Interviewer: The target is a bacterial nucleoside 2-deoxyribosyltransferase: MESKLTIYLAGPLFTEAERIWNKRLGDELVTLIPNAEVFLPQVQAMKHMKAASVDFQSLVDDCIRSLERAHVIVVVRDGSDADSGTCWECGYGYAKRKRIIGVRTDFRGSEDEGLNAMLRRTCSKVIYHPSTREDPASLAREIAAHISDSEPG

The starting minibinder is: SKKEEEIREIEEVMAQISKNLRKMERMLRNFEEAERAKRENRDEDDGDEDEERERRFEHFLRVFREGIDGMKEMQRELREELIEVEAQ

Predicted structure:
Amino acid sequence: MESKLTIYLAGPLFTEAERIWNKRLGDELVTLIPNAEVFLPQVQAMKHMKAASVDFQSLVDDCIRSLERAHVIVVVRDGSDADSGTCWECGYGYAKRKRIIGVRTDFRGSEDEGLNAMLRRTCSKVIYHPSTREDPASLAREIAAHISDSEPG
Amino acid sequence: SKKEEEIREIEEVMAQISKNLRKMERMLRNFEEAERAKRENRDEDDGDEDEERERRFEHFLRVFREGIDGMKEMQRELREELIEVEAQ
Repeated sequence: MESKLTIYLAGPLFTEAERIWNKRLGDELVTLIPNAEVFLPQVQAMKHMKAASVDFQSLVDDCIRSLERAHVIVVVRDGSDADSGTCWECGYGYAKRKRIIGVRTDFRGSEDEGLNAMLRRTCSKVIYHPSTREDPASLAREIAAHISDSEPG
Repeated sequence: SKKEEEIREIEEVMAQISKNLRKMERMLRNFEEAERAKRENRDEDDGDEDEERERRFEHFLRVFREGIDGMKEMQRELREELIEVEAQ
């Protein structure tokens, strides 16, 4: 039985456009990476919303367990400032020796030296992929290539 | 110079981590306070469900603290790196 490569996709999920983009990215990653499993926090939220009542504790539990199992954390962050969630995710990956791939998609985001510097020093790769939210296949290929090239043996 | 640029970079990252650590530790205190209030108001007849909820909450706190500890470890290593760069 081959072990699965688990990927936790941490991205913004508040708008429908964000959720659609995240899902497309996850689907592309599963296609490109053999034995990959991608966790999308938004998918778990939708499963719990379809139930007769929303169980937020179970949603949080699913996210935490998936984060603990993840081999790779993909952090999609945009804007000019490191938020506490991004910093915490980097810290968690650092503490647990997980591979963290930072993704910046906002073409205006190069002005925040603190966020850029933090991503460089905590992530195994920082991908700058501006203006591609409509088709994440190119981004997925960059992520997949990094995962393949970085595996030492 | 490259040395001065690297020092500025390290200091910027340390500042970002410090700001976010204060925020994360405040959130942790808020989570603990809210949980304490729930436990003070719980009904004795709800024992099994309360035990499961409390176990899941404690698991969440453990993972949340692991992230905070990772941020602190990054700071410690950056401080050591800064000392080394300054000594060059």

Designer: Every structure and binding outcome here is predicted rather than measured.

Interviewer: I'm tempted to drop the variant with methionine in place of Asn20 and arginine in place of His59. Would I miss a better binder?

Designer: No, predicted binding falls sharply. Met20 touches the target's Cys87 and Met118 but loses asparagine's hydrogen bond to the Ser84 backbone. Arg59 trades a hydrogen bond with target Glu68 for a salt bridge with Asp61, near the like-charged Arg65. Either mutation could be responsible.

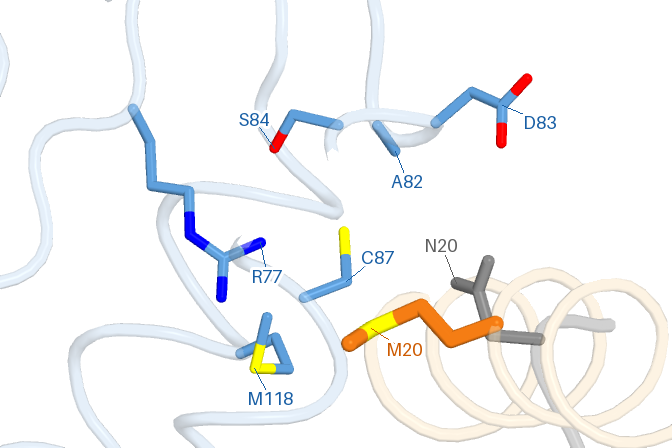
Methionine (orange) in place of Asn20 (gray), with target residues including Ser84, Cys87 and Met118 in blue. Each close-up shows one of several predicted models, with close polar atoms joined by dashes; the text follows the consensus of the predictions, so the two can differ.

Interviewer: Would leucine in place of Asn20, with lysine in place of Glu73, bind more weakly or more strongly?

Designer: More weakly, the predictions say. Leu20, on the binder's first helix, cannot hydrogen-bond to target Ser84 through its side chain. Lys73, on the second, still meets target Tyr94 but may be repelled by Arg97 nearby.

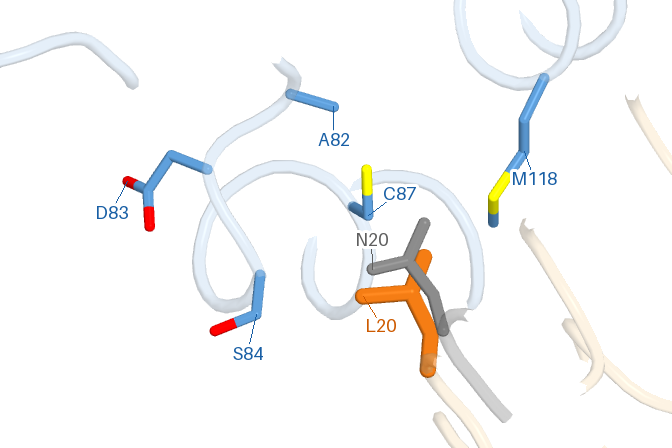
Leucine in place of Asn20, beside target Ser84, Cys87 and Met118.

Interviewer: How does leucine in place of Asn20 fare with isoleucine in place of Arg56?

Designer: Far worse in the prediction, with no reliable placement on the target. Losing the polar groups that bond to target Ser84 and Asp61 is a plausible cause.

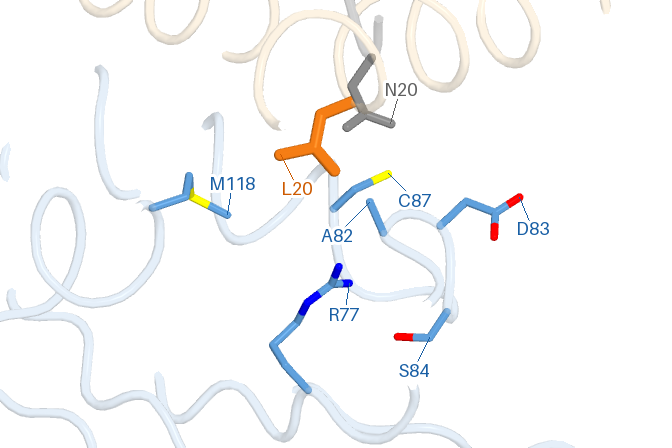
Leucine in place of Asn20, with target Arg77, Ser84 and Cys87.

Interviewer: Would I miss anything by skipping methionine in place of Val13 with tyrosine in place of Lys23?

Designer: No, expected binding declines. Tyr23 keeps the contact with target Ser84, and Met13 reaches target Arg121 as well as Ala117 and Met118. However, the binder's Glu6 and Glu9 lose their salt bridges to that arginine, which may outweigh the added packing.

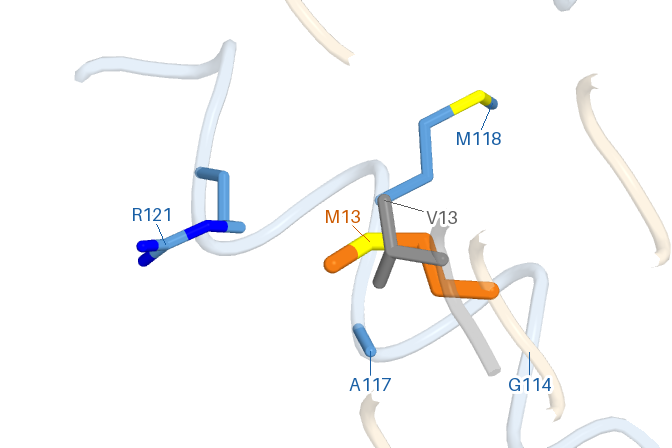
Methionine in place of Val13, near target Ala117, Met118 and Arg121.

Interviewer: Weaker or stronger with leucine in place of both Asn20 and Glu66?

Designer: Much weaker, by prediction, and the complex is too uncertain to interpret. Leucine can reproduce neither Asn20's hydrogen bond to target Ser84 nor Glu66's salt bridge to target Lys96, which might explain it.

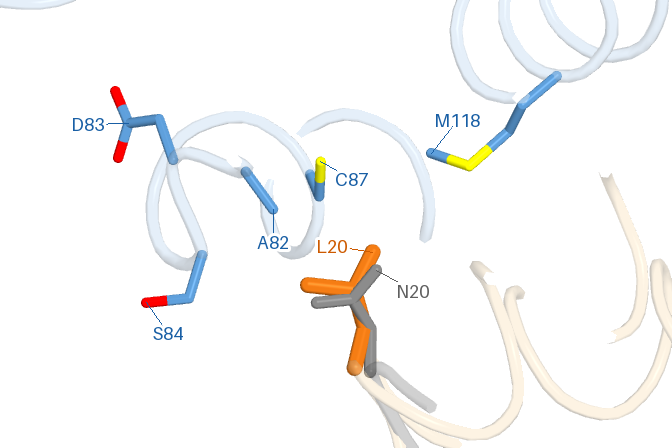
Leucine in place of Asn20, alongside target Asp83, Ser84 and Cys87.

Interviewer: Briefly, how do tyrosine in place of Met24 and methionine in place of Gly67 fare?

Designer: They are predicted to fare far worse, with no dependable binding arrangement. In the current lead, still the starting design, Met24 rests against target Ser84 and Trp88, while Gly67 grazes target Trp88, Gly91 and Tyr92. Larger side chains may not fit.

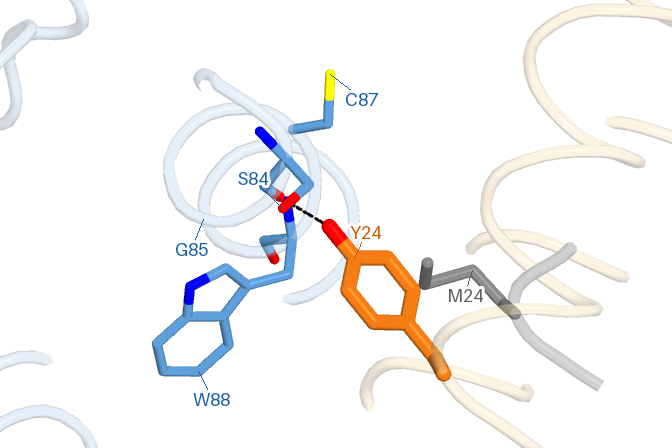
Tyrosine in place of Met24, by target Ser84 and Trp88.

Interviewer: Suppose I discard asparagine in place of Gly70 with serine in place of Glu73. Is a better binder lost?

Designer: No, computed binding drops steeply, and the binder's position is unresolved. Gly70 lightly brushes target Gly91, Tyr94 and Ala95, so asparagine could crowd that helix. Serine might also give up Glu73's packing against target Tyr94.

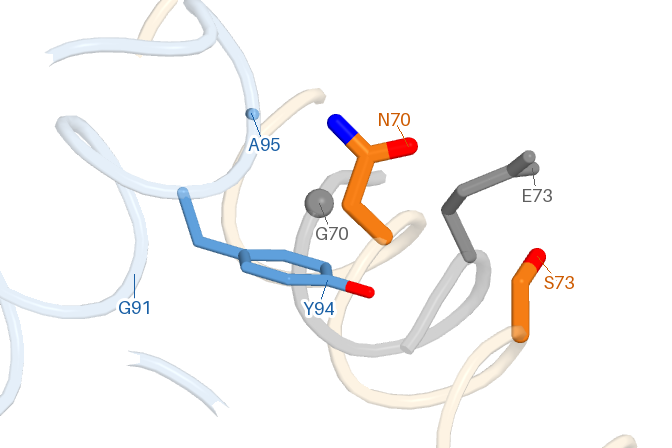
Asparagine in place of Gly70 and serine in place of Glu73, with target Gly91, Tyr94 and Ala95.

Interviewer: Would glutamine in place of Glu9 and serine in place of Asn20 weaken or strengthen binding?

Designer: Probably neither; predicted binding is roughly equal, so the current lead stays. Gln9 lets go of target Ala117, Arg120 and Arg121. Ser20 hydrogen-bonds to target Ser84 and still touches Cys87, suggesting that a small polar residue suits this spot.

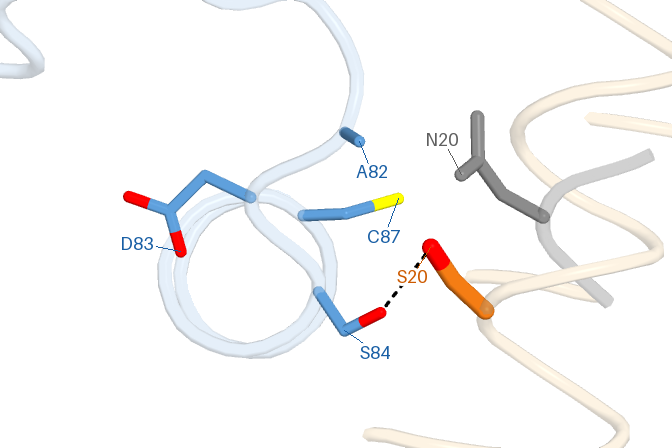
Serine in place of Asn20, next to target Ser84 and Cys87.

Interviewer: How does valine in place of Met24, with aspartate in place of Arg53, compare?

Designer: It is predicted to fare better, and both mutations enter the current lead. Val24 keeps the contact with target Ser84 but not Trp88. Arg53 has no steady partner, whereas Asp53 meets target Gln57, although binder Arg56 loses its salt bridge to target Asp61. Neither mutation can be credited alone.

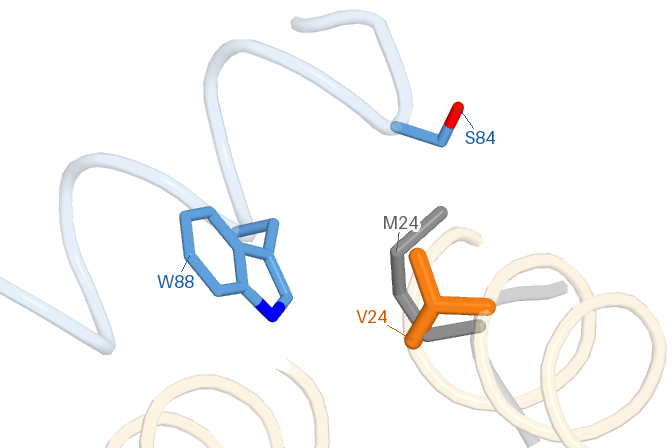
Valine in place of Met24, with target Ser84 and Trp88.

Interviewer: Would leaving out tyrosine in place of Glu66 with methionine in place of Ile68 cost me a better binder?

Designer: No, modelled binding is far poorer. Tyr66 still touches target Lys96 but loses the salt bridge and the contact with Tyr92. Met68, like the isoleucine, only skims target Trp88. The binder's Val24 and Asp53 also lose contacts, so the damage may be spread out.

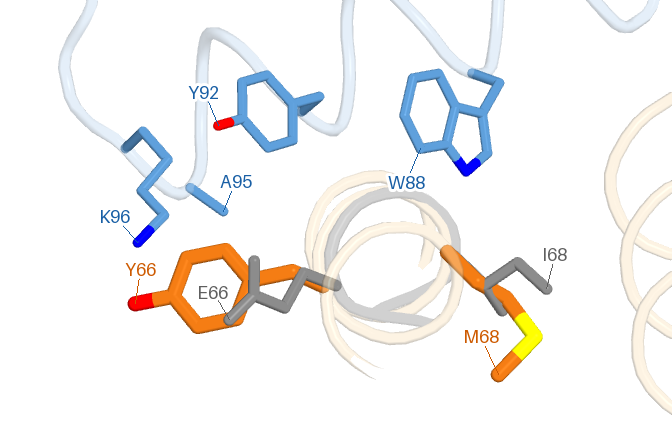
Tyrosine in place of Glu66 and methionine in place of Ile68, near target Trp88, Tyr92 and Lys96.

Interviewer: Is binding weaker or stronger with isoleucine in place of Gln16 and asparagine in place of His59?

Designer: It is expected to be about equal, so neither is kept. Ile16 stays against target Gly114 without glutamine's hydrogen bond to the Ala82 backbone. Asn59 loses the hydrogen bond to target Glu68, but binder Arg62 gains a salt bridge there, perhaps compensating.

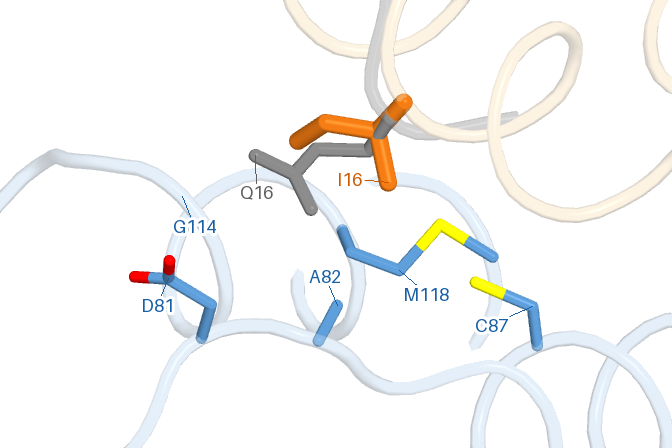
Isoleucine in place of Gln16, with target Ala82 and Gly114.

Interviewer: How about tryptophan in place of Val63 and methionine in place of Glu66?

Designer: That variant is predicted to fare worse. Trp63 retains valine's contacts with target Ile64, Glu68, Trp88 and Tyr92, and adds Leu67. Met66 lies against target Tyr92 and Lys96 but cannot form the salt bridge, a loss the extra packing may not repay.

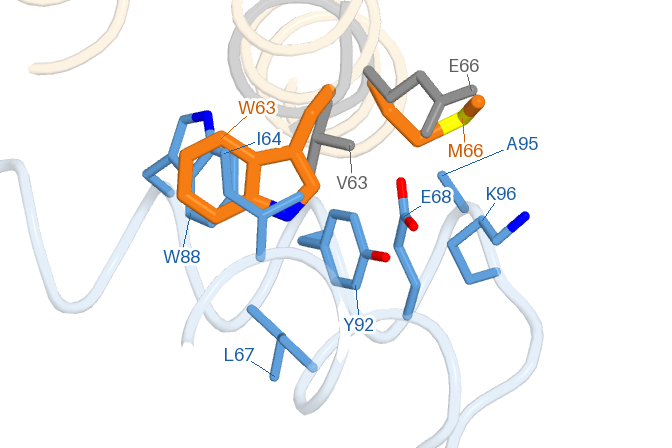
Tryptophan in place of Val63 and methionine in place of Glu66, with target Leu67, Trp88, Tyr92 and Lys96.

Interviewer: I'm tempted to drop aspartate in place of both Glu9 and Glu81. Would I miss an improvement?

Designer: No, predicted binding declines. Asp81 preserves the salt bridge to target Arg121, but Asp9 loses hold of target Ala117, Arg120 and Arg121. The charge is unchanged, so shorter reach may matter, though the earlier Gln9 variant loses those contacts too and holds level.

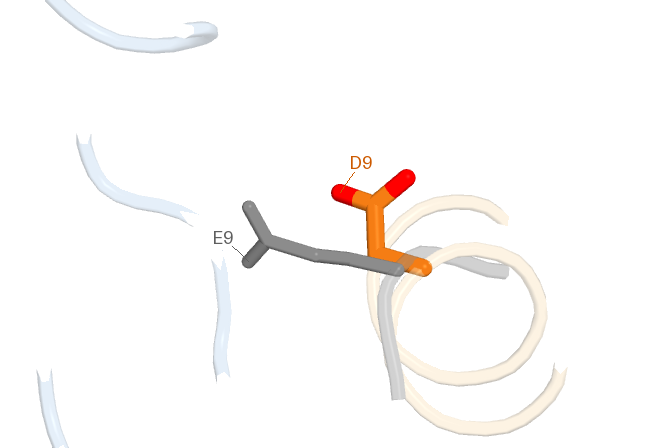
Aspartate in place of Glu9, with the old binder laid onto the new pose and no target residue close enough to draw.

Interviewer: Would aspartate in place of both Val13 and Asn20 bind more weakly or more strongly?

Designer: More strongly, by prediction, and both join the current lead. Asp13 stays against target Ala117 and forms salt bridges with Arg120 and Arg121, while binder Glu9 loses its bridge to the latter. Asp20 exchanges hydrogen bonds to the target's Ala82 and Ser84 backbone for one to Asn116. Binder Gln16 also gains a hydrogen bond to the backbone of target Ala117. An acid facing arginines plausibly helps, but neither mutation is tested alone.

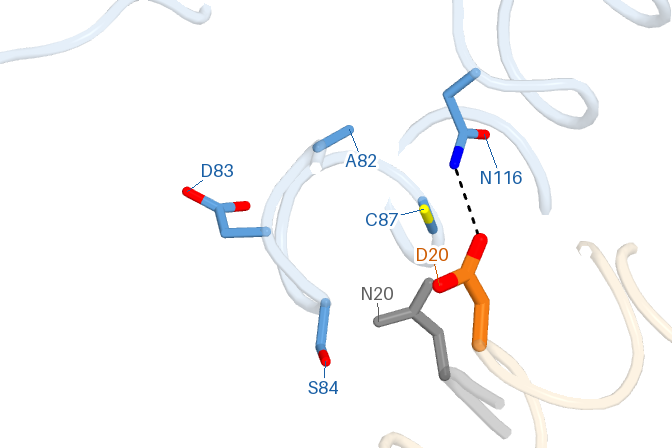
Aspartate in place of Asn20, among target Ser84, Cys87 and Asn116.

Interviewer: How do isoleucine in place of Phe64 and tryptophan in place of Met71 fare?

Designer: Far worse, the predictions say. Ile64 still touches target Trp88, but the backbone hydrogen bond to it disappears. Trp71 keeps methionine's contacts with target Cys87 and Met118, adding Gly91, Thr122 and a hydrogen bond to the Cys87 backbone. Its bulk may displace the binder's first helix, where Gln16 and Ile17 lose contacts.

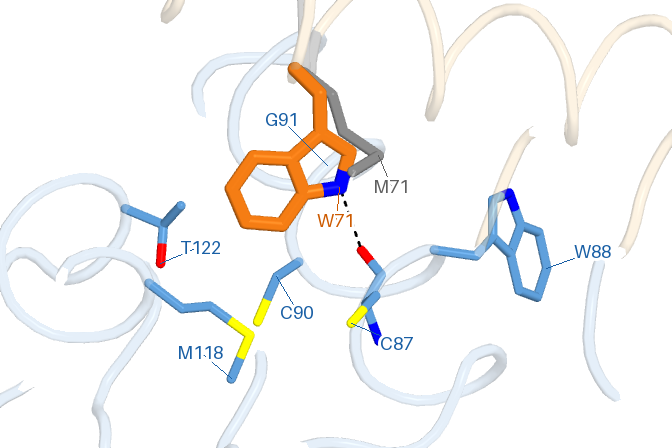
Tryptophan in place of Met71, with target Cys87, Gly91, Met118 and Thr122.

Interviewer: If I set aside phenylalanine in place of Gly67 with glutamate in place of Leu78, do I lose a better binder?

Designer: No, computed binding falls greatly, and no trustworthy complex emerges. A ring replacing Gly67 may collide with target Trp88, Gly91 or Tyr92. Leu78 leans on target Arg121, and whether glutamate could pair with that arginine remains unknown.

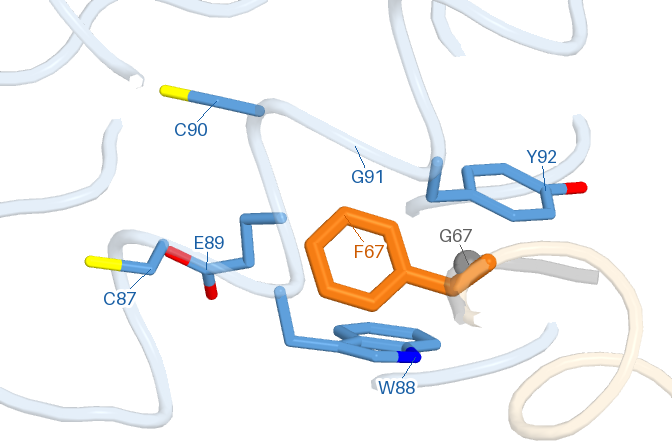
Phenylalanine in place of Gly67, laid onto the earlier design's pose, with target Trp88, Gly91 and Tyr92.

Interviewer: Which design comes out best overall?

Designer: The one with aspartate in place of Val13, Asn20 and Arg53, and valine in place of Met24. It has a confidently modelled interface and is predicted to bind better than the start.

Its sequence is: SKKEEEIREIEEDMAQISKDLRKVERMLRNFEEAERAKRENRDEDDGDEDEEDERRFEHFLRVFREGIDGMKEMQRELREELIEVEAQ

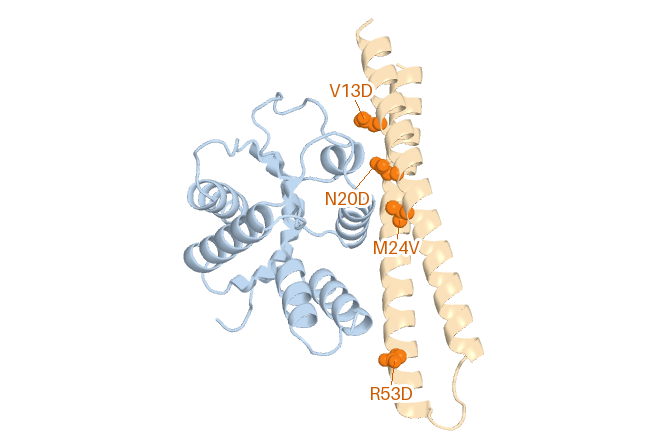
The whole final complex, with the target pale blue, the binder pale orange and side chains that differ from the start as orange spheres.

Interviewer: What does this target want from a binder?

Designer: The predictions favor a hydrophobic center bordered by acidic and polar groups. The binder's Phe60, Val63 and Phe64 cover the target's Val60, Ile64, Trp88 and Tyr92, with binder Val24 also reaching that tryptophan in the final model. The binder's Ile17, Met71 and Met74 gather around target Met118.

At the border, the binder's Asp13 and Glu81 pair with target Arg121, and its Glu66 with target Lys96. Binder Gln16, His59 and Glu77 hydrogen-bond to target Ala117, Glu68 and Tyr94, respectively. Binder position 20 appears to suit small polar residues such as aspartate, asparagine or serine.

Because the mutations come in pairs, any rule for a single position is an inference. Still, the predictions favor avoiding hydrophobic residues at binder position 20, loss of the acid at 66, tryptophan at 63 or 71, and larger replacements for the glycines at 67 and 70.